User: The target is 1,4-alpha-glucan branching enzyme, possibly just one domain of it.

Target sequence: MSDARTTTDHDEIRRWAEARGGHPAAVKATHKGGDAGILRIDFDDGEPDPGLERISWEDFFRKFDETAIAFLHQDKTADGKTSRFFKFVRREEG

Starting nanobody, numbered sequentially along the chain: EVQLVESGGGLVQAGGSLRLSCVASGIIDDSTLMAWYRQPPGNERDWVATIFYDLAYYADSVKGRFTVSRDNAKNTLYLQMNSLEPEDTATYYCWDYDRRIWGQGTLVTVSS

A model of the two together, with the target as the first chain:
């Protein structure tokens, strides 16, 4: 079973990313002062997103919580390989 | 397999306007993190604008002149470009962060 999961748990997100060689990052042009900007995960040996700048997990999670988003991630691809698929979605108001 | 196709580029005089379209062959919705980038001749691809739900973000160089929008019913991302300057000359690309796919680009030339 390799279904995608959605989480707001910082430790889960960090563990998922680090297990895959992923680092917290932002789109460089949007990262100004104390604002992390548009958040991404930057993978060491993956196909890169354009124009990323690595940031601290502290800054990443501060912006993550401030924006009230959640992290949707896939652990395994359909053929059983480690997946690097992720996206951000808005948290449900509950 | 989703593809992105840009259109609407062309030659325009400084001070003019253009509207670019990016049509996705698959479904896009509010949660799809999408952006416009541009590559000026001989330069790197630069970020222009990003849209996420009802939030829009702009590079300082285009703020107040460009507007990004999305029509999910048409699977289309738009870039309205007003008050164009020669420095806006570039190939404009649509980018889907979630799928990590680029469009083929549409050339905008702003003449003085």
């Amino acid at each position: 079973m390799s279904d995608a999961r959605t989480t707001t748990d910082h430790d889960e997100i960090r563990r998922w990313a680090e297990a895959r060689g992923g680092h917290p990052a932002a789109v460089k042009a949007t990262h100004k002062g104390g604002d992390a900007g548009i958040l991404r995960i930057d993978f060491d040996d993956g196909e890169p997103d354009p124009g990323l700048e690595r940031i601290s997990w502290e800054d990443f999670f501060r912006k993550f919580d401030e924006t009230a988003i959640a992290f949707l991630h896939q652990d395994k691809t359909a053929d059983g390989k480690t997946s690097r698929f992720f996206k951000f979605v808005r948290r449900e108001e509950g | 397999e989703v593809q992105l196709v840009e259109s609407g580029g062309g030659l325009v005089q400084a001070g003019g306007s253009l509207r670019l379209s990016c049509v996705a062959s698959g479904i896009i919705d509010d949660s799809t993190l999408m952006a416009w980038y541009r590559q000026p001749p001989g330069n790197e691809r630069d970020w222009v604008a990003t849209i996420f739900y009802d939030l829009a973000y702009y590079a300082d160089s285009v703020k107040g002149r460009f507007t990004v929008s999305r029509d999910n019913a048409k699977n289309t991302l738009y870039l309205q470009m007003n008050s164009l300057e020669p420095e806006d000359t570039a190939t404009y690309y649509c980018w889907d962060y979630d799928r990590r796919i680029w469009g083929q680009g549409t050339l905008v030339t702003v003449s003085s």

All structures and binding effects here come from computation rather than measurement.

Give me a call on D98G/R100K: keep, cut, or indifferent?

Advisor: Cut; predicted binding worsens. In the binder's CDR3, D98 forms a salt bridge with target K87, and R100 forms one with target D49. G98 only grazes target R40, while K100 hydrogen-bonds to the backbone of target E47. Binder D29 picks up K87, apparently without making up for the lost pairings. The starting design remains the reference.

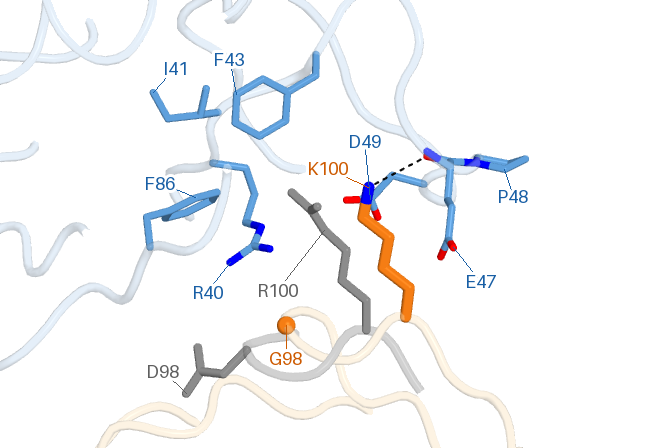
D98G/R100K near target R40, E47 and D49, with old side chains in gray, new ones in orange and target residues in blue. Throughout, dashed lines are the polar contacts of just the one model drawn; the text follows the consensus of the predictions, so the two can differ.

User: For T32N/Y97R, which way does binding move from the reference?

Advisor: Sharply downward in the prediction, with no reliable placement of the binder. Its T32, in CDR1, only brushes target K87, but its Y97, in CDR3, rests against target V27 and R40 and hydrogen-bonds to R40 through its own backbone. An arginine beside R40 may be repelled, though either edit could be responsible.

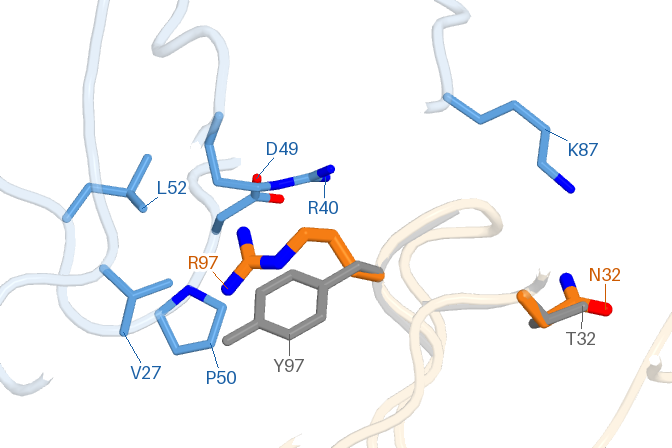
T32N/Y97R laid onto the reference pose, near target V27, R40 and K87.

User: Does L33Q/Y57E leave affinity intact?

Advisor: No, predicted affinity actually increases. Binder residue 33, in CDR1, goes from skimming target I38 and R40 to skimming I38 and F88. In CDR2, Y57 lies against I38, whereas E57 hardly reaches it. These contacts don't explain the gain. Both edits carry forward into the new reference.

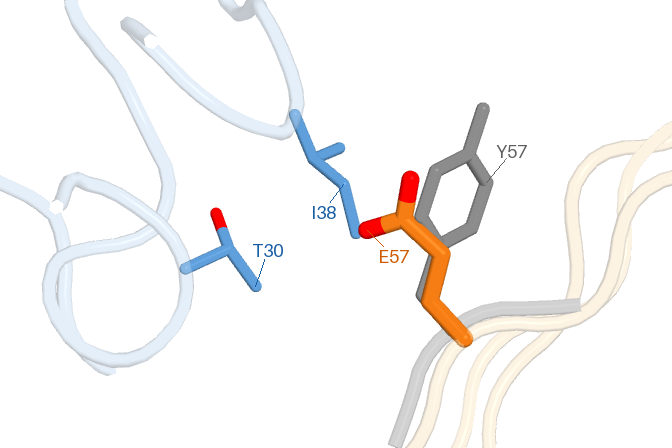
Y57E beside target T30 and I38.

User: Is the S31A candidate going to bind worse?

Advisor: Yes, far worse in the model. The binder's S31, in CDR1, hydrogen-bonds to target K87. Alanine has no hydroxyl and leans on target V89 instead. Binder D98 also loses its salt bridge to K87, which pairs with binder D29. The serine may therefore help hold the lysine where D98 can reach it.

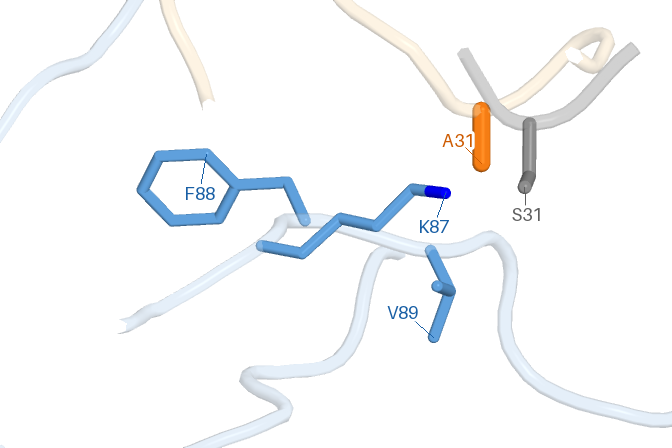
S31A beside target K87, F88 and V89.

User: What's the call on T50Y/D98S: keep, cut, or indifferent?

Advisor: Cut; computed binding worsens greatly. Binder residue 50, in CDR2, touches target I38 as either threonine or tyrosine. S98 gives up the salt bridge to target K87, and binder D29 again takes over. Both candidates lacking D98 fare worse, which suggests its charge matters, though the bulky Y50 may contribute here.

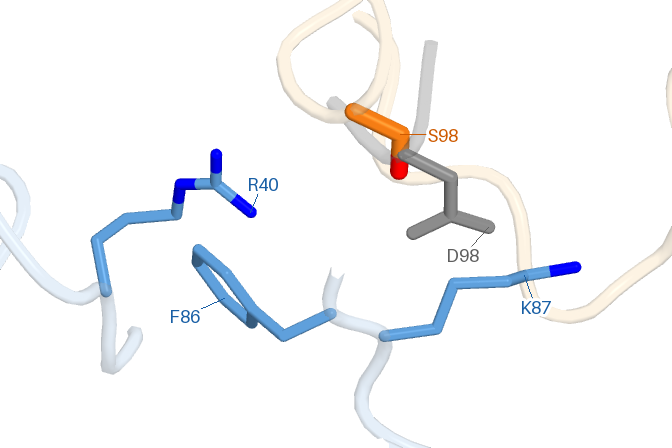
D98S near target R40, F86 and K87.

User: For Y53R/E57D, indicate the direction of any change in binding.

Advisor: Steeply downward, as predicted, and the complex is too uncertain to read new contacts from. The binder's Y53, in CDR2, covers V89 and R90 on a target strand and hydrogen-bonds to the R90 backbone, while its E57 only grazes target I38. Placing a positive charge beside R90 is the likelier problem, but the edits aren't separated.

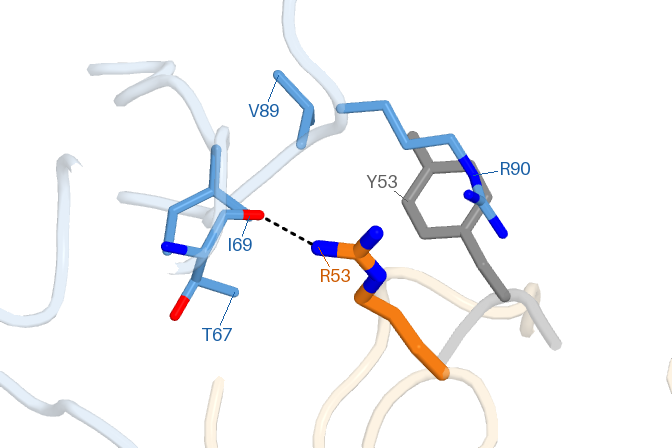
Y53R near target I69, V89 and R90.

User: Does affinity stay intact with Q33N/R99Y?

Advisor: Yes, modelled affinity is about the same. The shorter N33 loses the binder's faint touch on target I38 and F88. In CDR3, R99 has no lasting contact, while Y99 meets target F85. Binder R100 gains contact with target F43 but loses a hydrogen bond to the target's E47 backbone. These changes may cancel or simply matter little, and the reference stays.

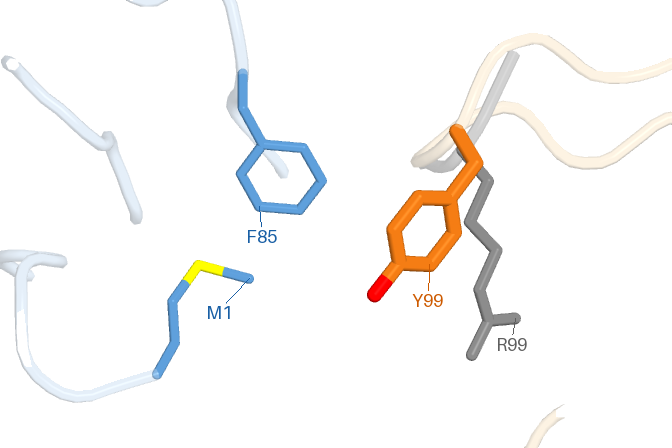
R99Y near target M1 and F85.

User: Will D54N/Y97N bind the target worse?

Advisor: Yes, it is expected to bind far worse, and no dependable pose emerges. The binder's D54, in CDR2, forms a salt bridge with target R90, which neutral asparagine cannot reproduce. N97 removes the ring that lies against target V27 and R40. Either loss could account for the drop.

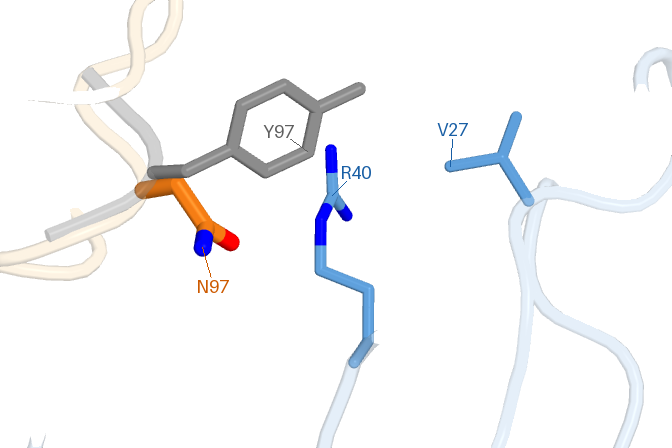
Y97N beside target V27 and R40.

User: Keep, cut, or indifferent on Q33L/Y97D?

Advisor: Cut; predicted binding falls steeply, leaving the binder's position unresolved. L33 restores the starting residue at a site of light contact, so suspicion falls mainly on D97. An acid might seem a good partner for target R40, but it sacrifices the ring's broad contact with that residue and V27.

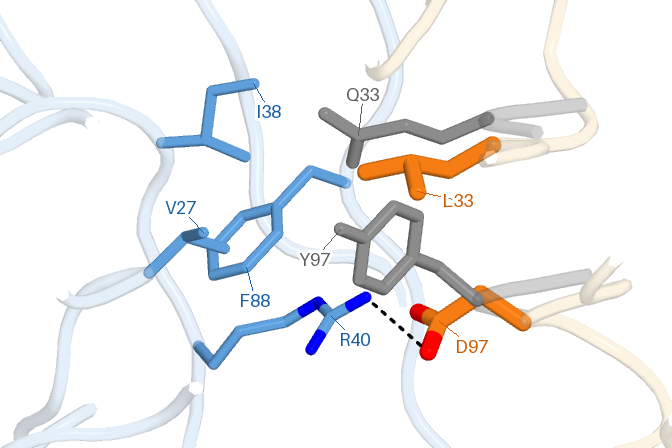
Q33L/Y97D among target V27, I38, R40 and F88.

User: In which direction does S31G/D54P take binding?

Advisor: Far downward in the model, with no trustworthy arrangement of the complex. Glycine removes the binder hydroxyl that bonds to target K87, and proline removes the charge that pairs with target R90. Both also change backbone flexibility, so altered loop shapes could add to the cost.

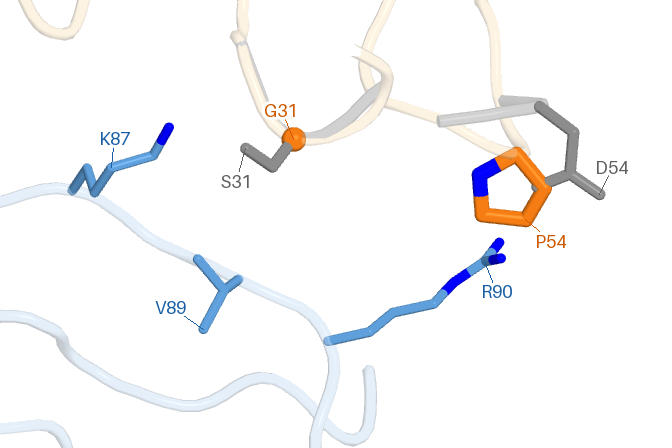
S31G/D54P laid onto the reference pose, near target K87, V89 and R90.

User: Does D54Y alone leave affinity intact?

Advisor: No, predicted affinity drops sharply, and the binder finds no convincing pose. Tyrosine could in principle stack against target R90, but it cannot replace the salt bridge. This edit isolates binder position 54 and, in line with the asparagine and proline candidates, suggests that the negative charge is important.

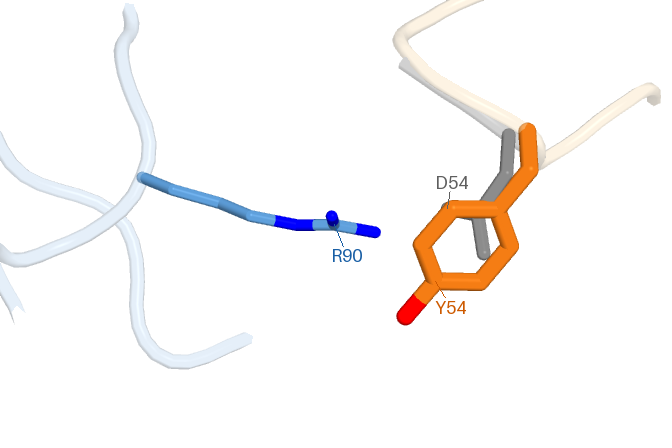
D54Y laid onto the reference pose, beside target R90.

User: Is Y53E going to bind worse?

Advisor: Yes, far worse by the prediction, which cannot place the binder with confidence. Glutamate offers target R90 an opposite charge, but lacks the ring with which binder Y53 covers V89 and R90. With arginine also faring poorly here, the site seems to favor tyrosine's shape and hydrogen bonding over either charge.

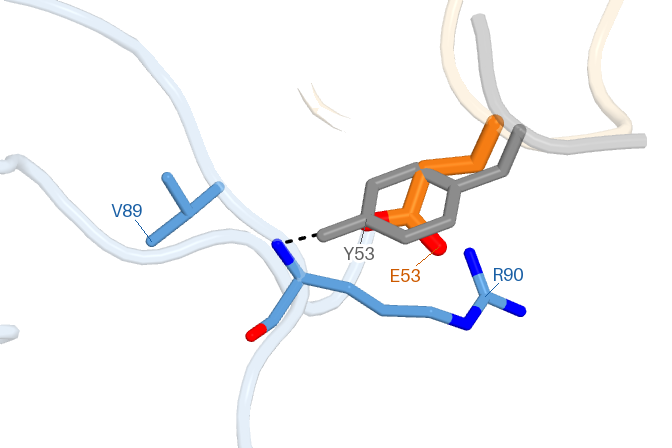
Y53E beside target V89 and R90.

User: Give me a call on Q33M.

Advisor: Indifferent; computed binding is essentially flat. Methionine settles against target F88, which glutamine only skims, and binder S31 adds a backbone hydrogen bond to target K87. Extra contact brings no clear benefit here, so the reference keeps Q33.

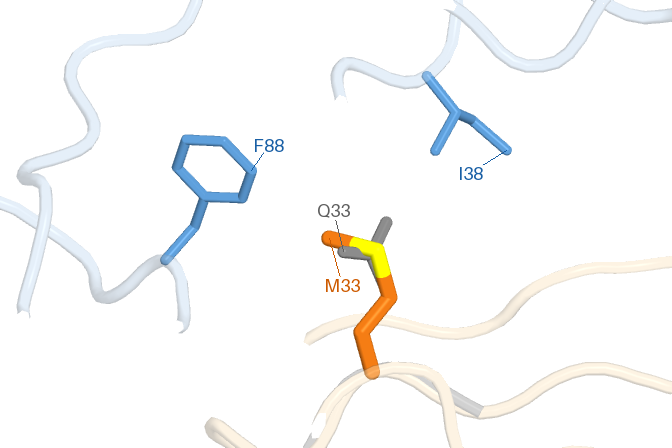
Q33M beside target I38 and F88.

User: For Y53F/L55F, which way does binding go?

Advisor: Strongly downward, according to the model. The binder's F53 still covers target V89 and R90 but loses the hydrogen bond to the R90 backbone. Nearby in CDR2, L55 only brushes R90, whereas F55 reaches target T67. Elsewhere, binder Y37 and W95 lose their hold on target P50, and W95 on D49 too. The missing hydroxyl, the added bulk or both may shift the binder.

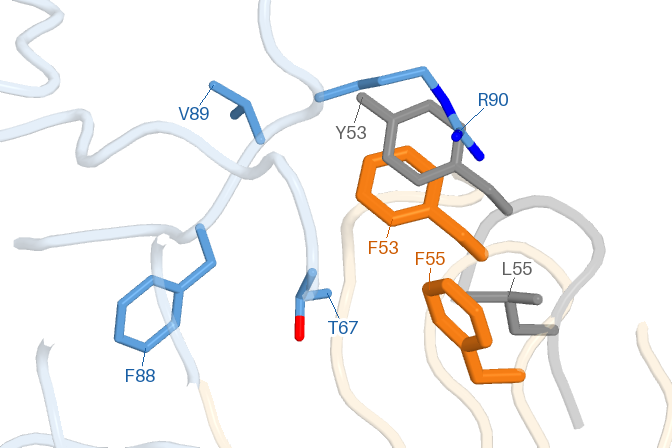
Y53F/L55F near target T67, V89 and R90.

User: Does Y97F leave affinity intact?

Advisor: No, it actually rises in the prediction. The binder's F97 retains the contacts with target V27 and R40, along with its backbone hydrogen bond to R40, and adds target I38. Shedding the hydroxyl probably lets the ring sit better among these nonpolar surfaces. That fits the poor showing of candidates with arginine, asparagine or aspartate here. Y97F joins the reference.

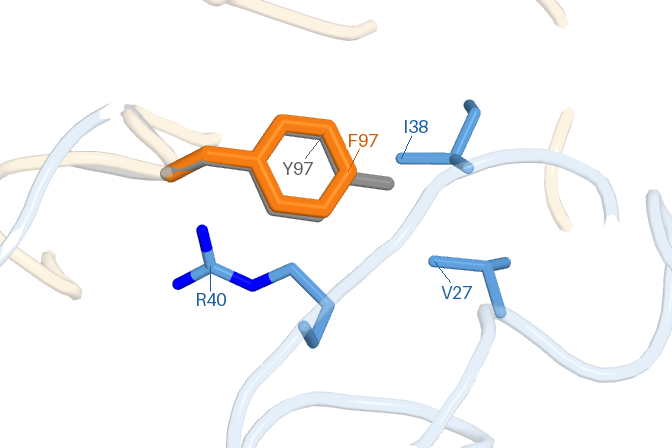
Y97F among target V27, I38 and R40.

User: Is T50S/L55S going to bind worse?

Advisor: No, it is predicted to bind better. Both edits shrink CDR2 side chains: S50 only grazes target I38, where threonine sits snugly, and S55 loses leucine's faint contact with target R90. Lighter contact doesn't itself explain a gain. Relief of crowding is possible, since candidates with large rings at either position fare badly, but neither edit is isolated. Both enter the reference.

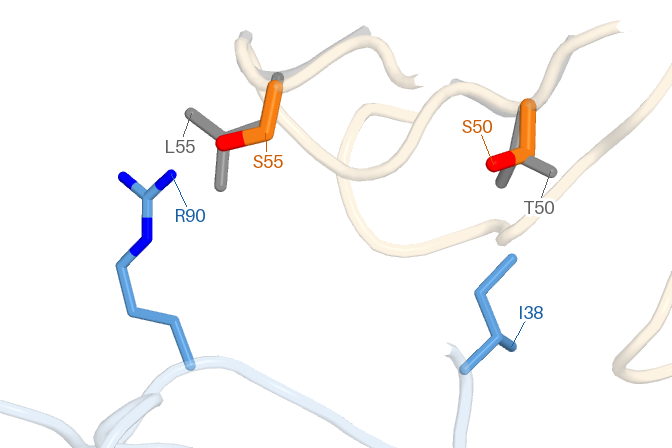
T50S/L55S near target I38 and R90.

User: And Y53L/W95R: keep, cut, or indifferent?

Advisor: Cut; modelled binding is far weaker. The binder's L53 still touches target R90 but loses V89 and the backbone hydrogen bond. In CDR3, W95 lies against target D49 and P50, whereas R95 forms a salt bridge with D49 and gives up P50. Binder F52 also loses target V89, and F97 loses I38. The new charge pair apparently cannot repay the loss of both aromatic side chains.

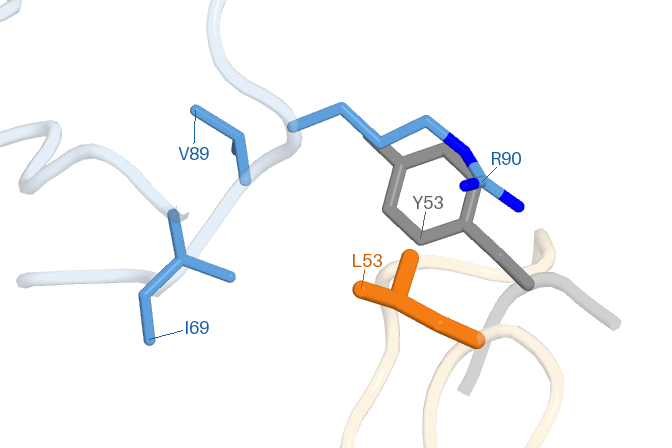
Y53L near target I69, V89 and R90.

User: Which design is best overall, and what does this target want from a binder?

Advisor: The best carries L33Q/T50S/L55S/Y57E/Y97F. It is predicted to bind far better than the start, with a confidently modelled interface.

Final sequence: EVQLVESGGGLVQAGGSLRLSCVASGIIDDSTQMAWYRQPPGNERDWVASIFYDSAEYADSVKGRFTVSRDNAKNTLYLQMNSLEPEDTATYYCWDFDRRIWGQGTLVTVSS

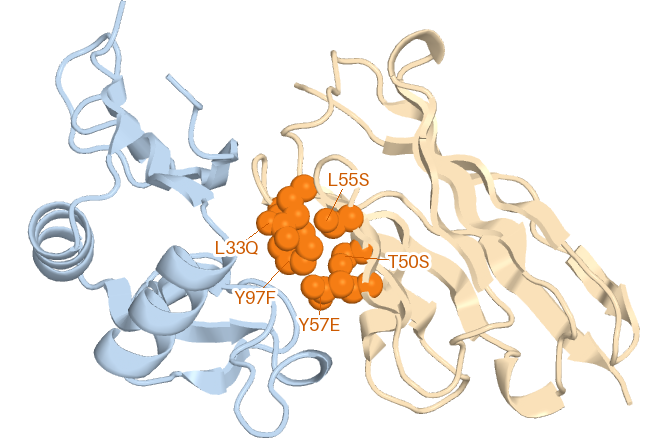
The final complex, with the target in pale blue, the binder in pale orange and side chains that differ from the start as orange spheres.

The predictions favor aromatic side chains against the target's strands. Binder position 97 does best as phenylalanine, against target V27, I38 and R40. Position 53 does best as tyrosine, covering target V89 and R90 and bonding to the R90 backbone. Around these, the models favor polar partners for the target's basic residues: binder D54 for R90, and binder S31 and D98 for K87, although D98 is never edited alone.

Other modelled contacts are untested individually. Binder F52 meets target I69, F88 and V89, and binder W47 meets target A29, T30 and I38. Binder Y37, W95 and W102 gather around target P50, while binder D60 and R100 pair with target K32 and D49, respectively.

At the margins, the predictions favor small serines at binder positions 50 and 55, and Q33 together with E57, though position 33 tolerates some variety. They disfavor trading the key rings for charged or smaller side chains, removing the partners of target K87 and R90, and, less certainly, adding bulk at binder positions 50 and 55.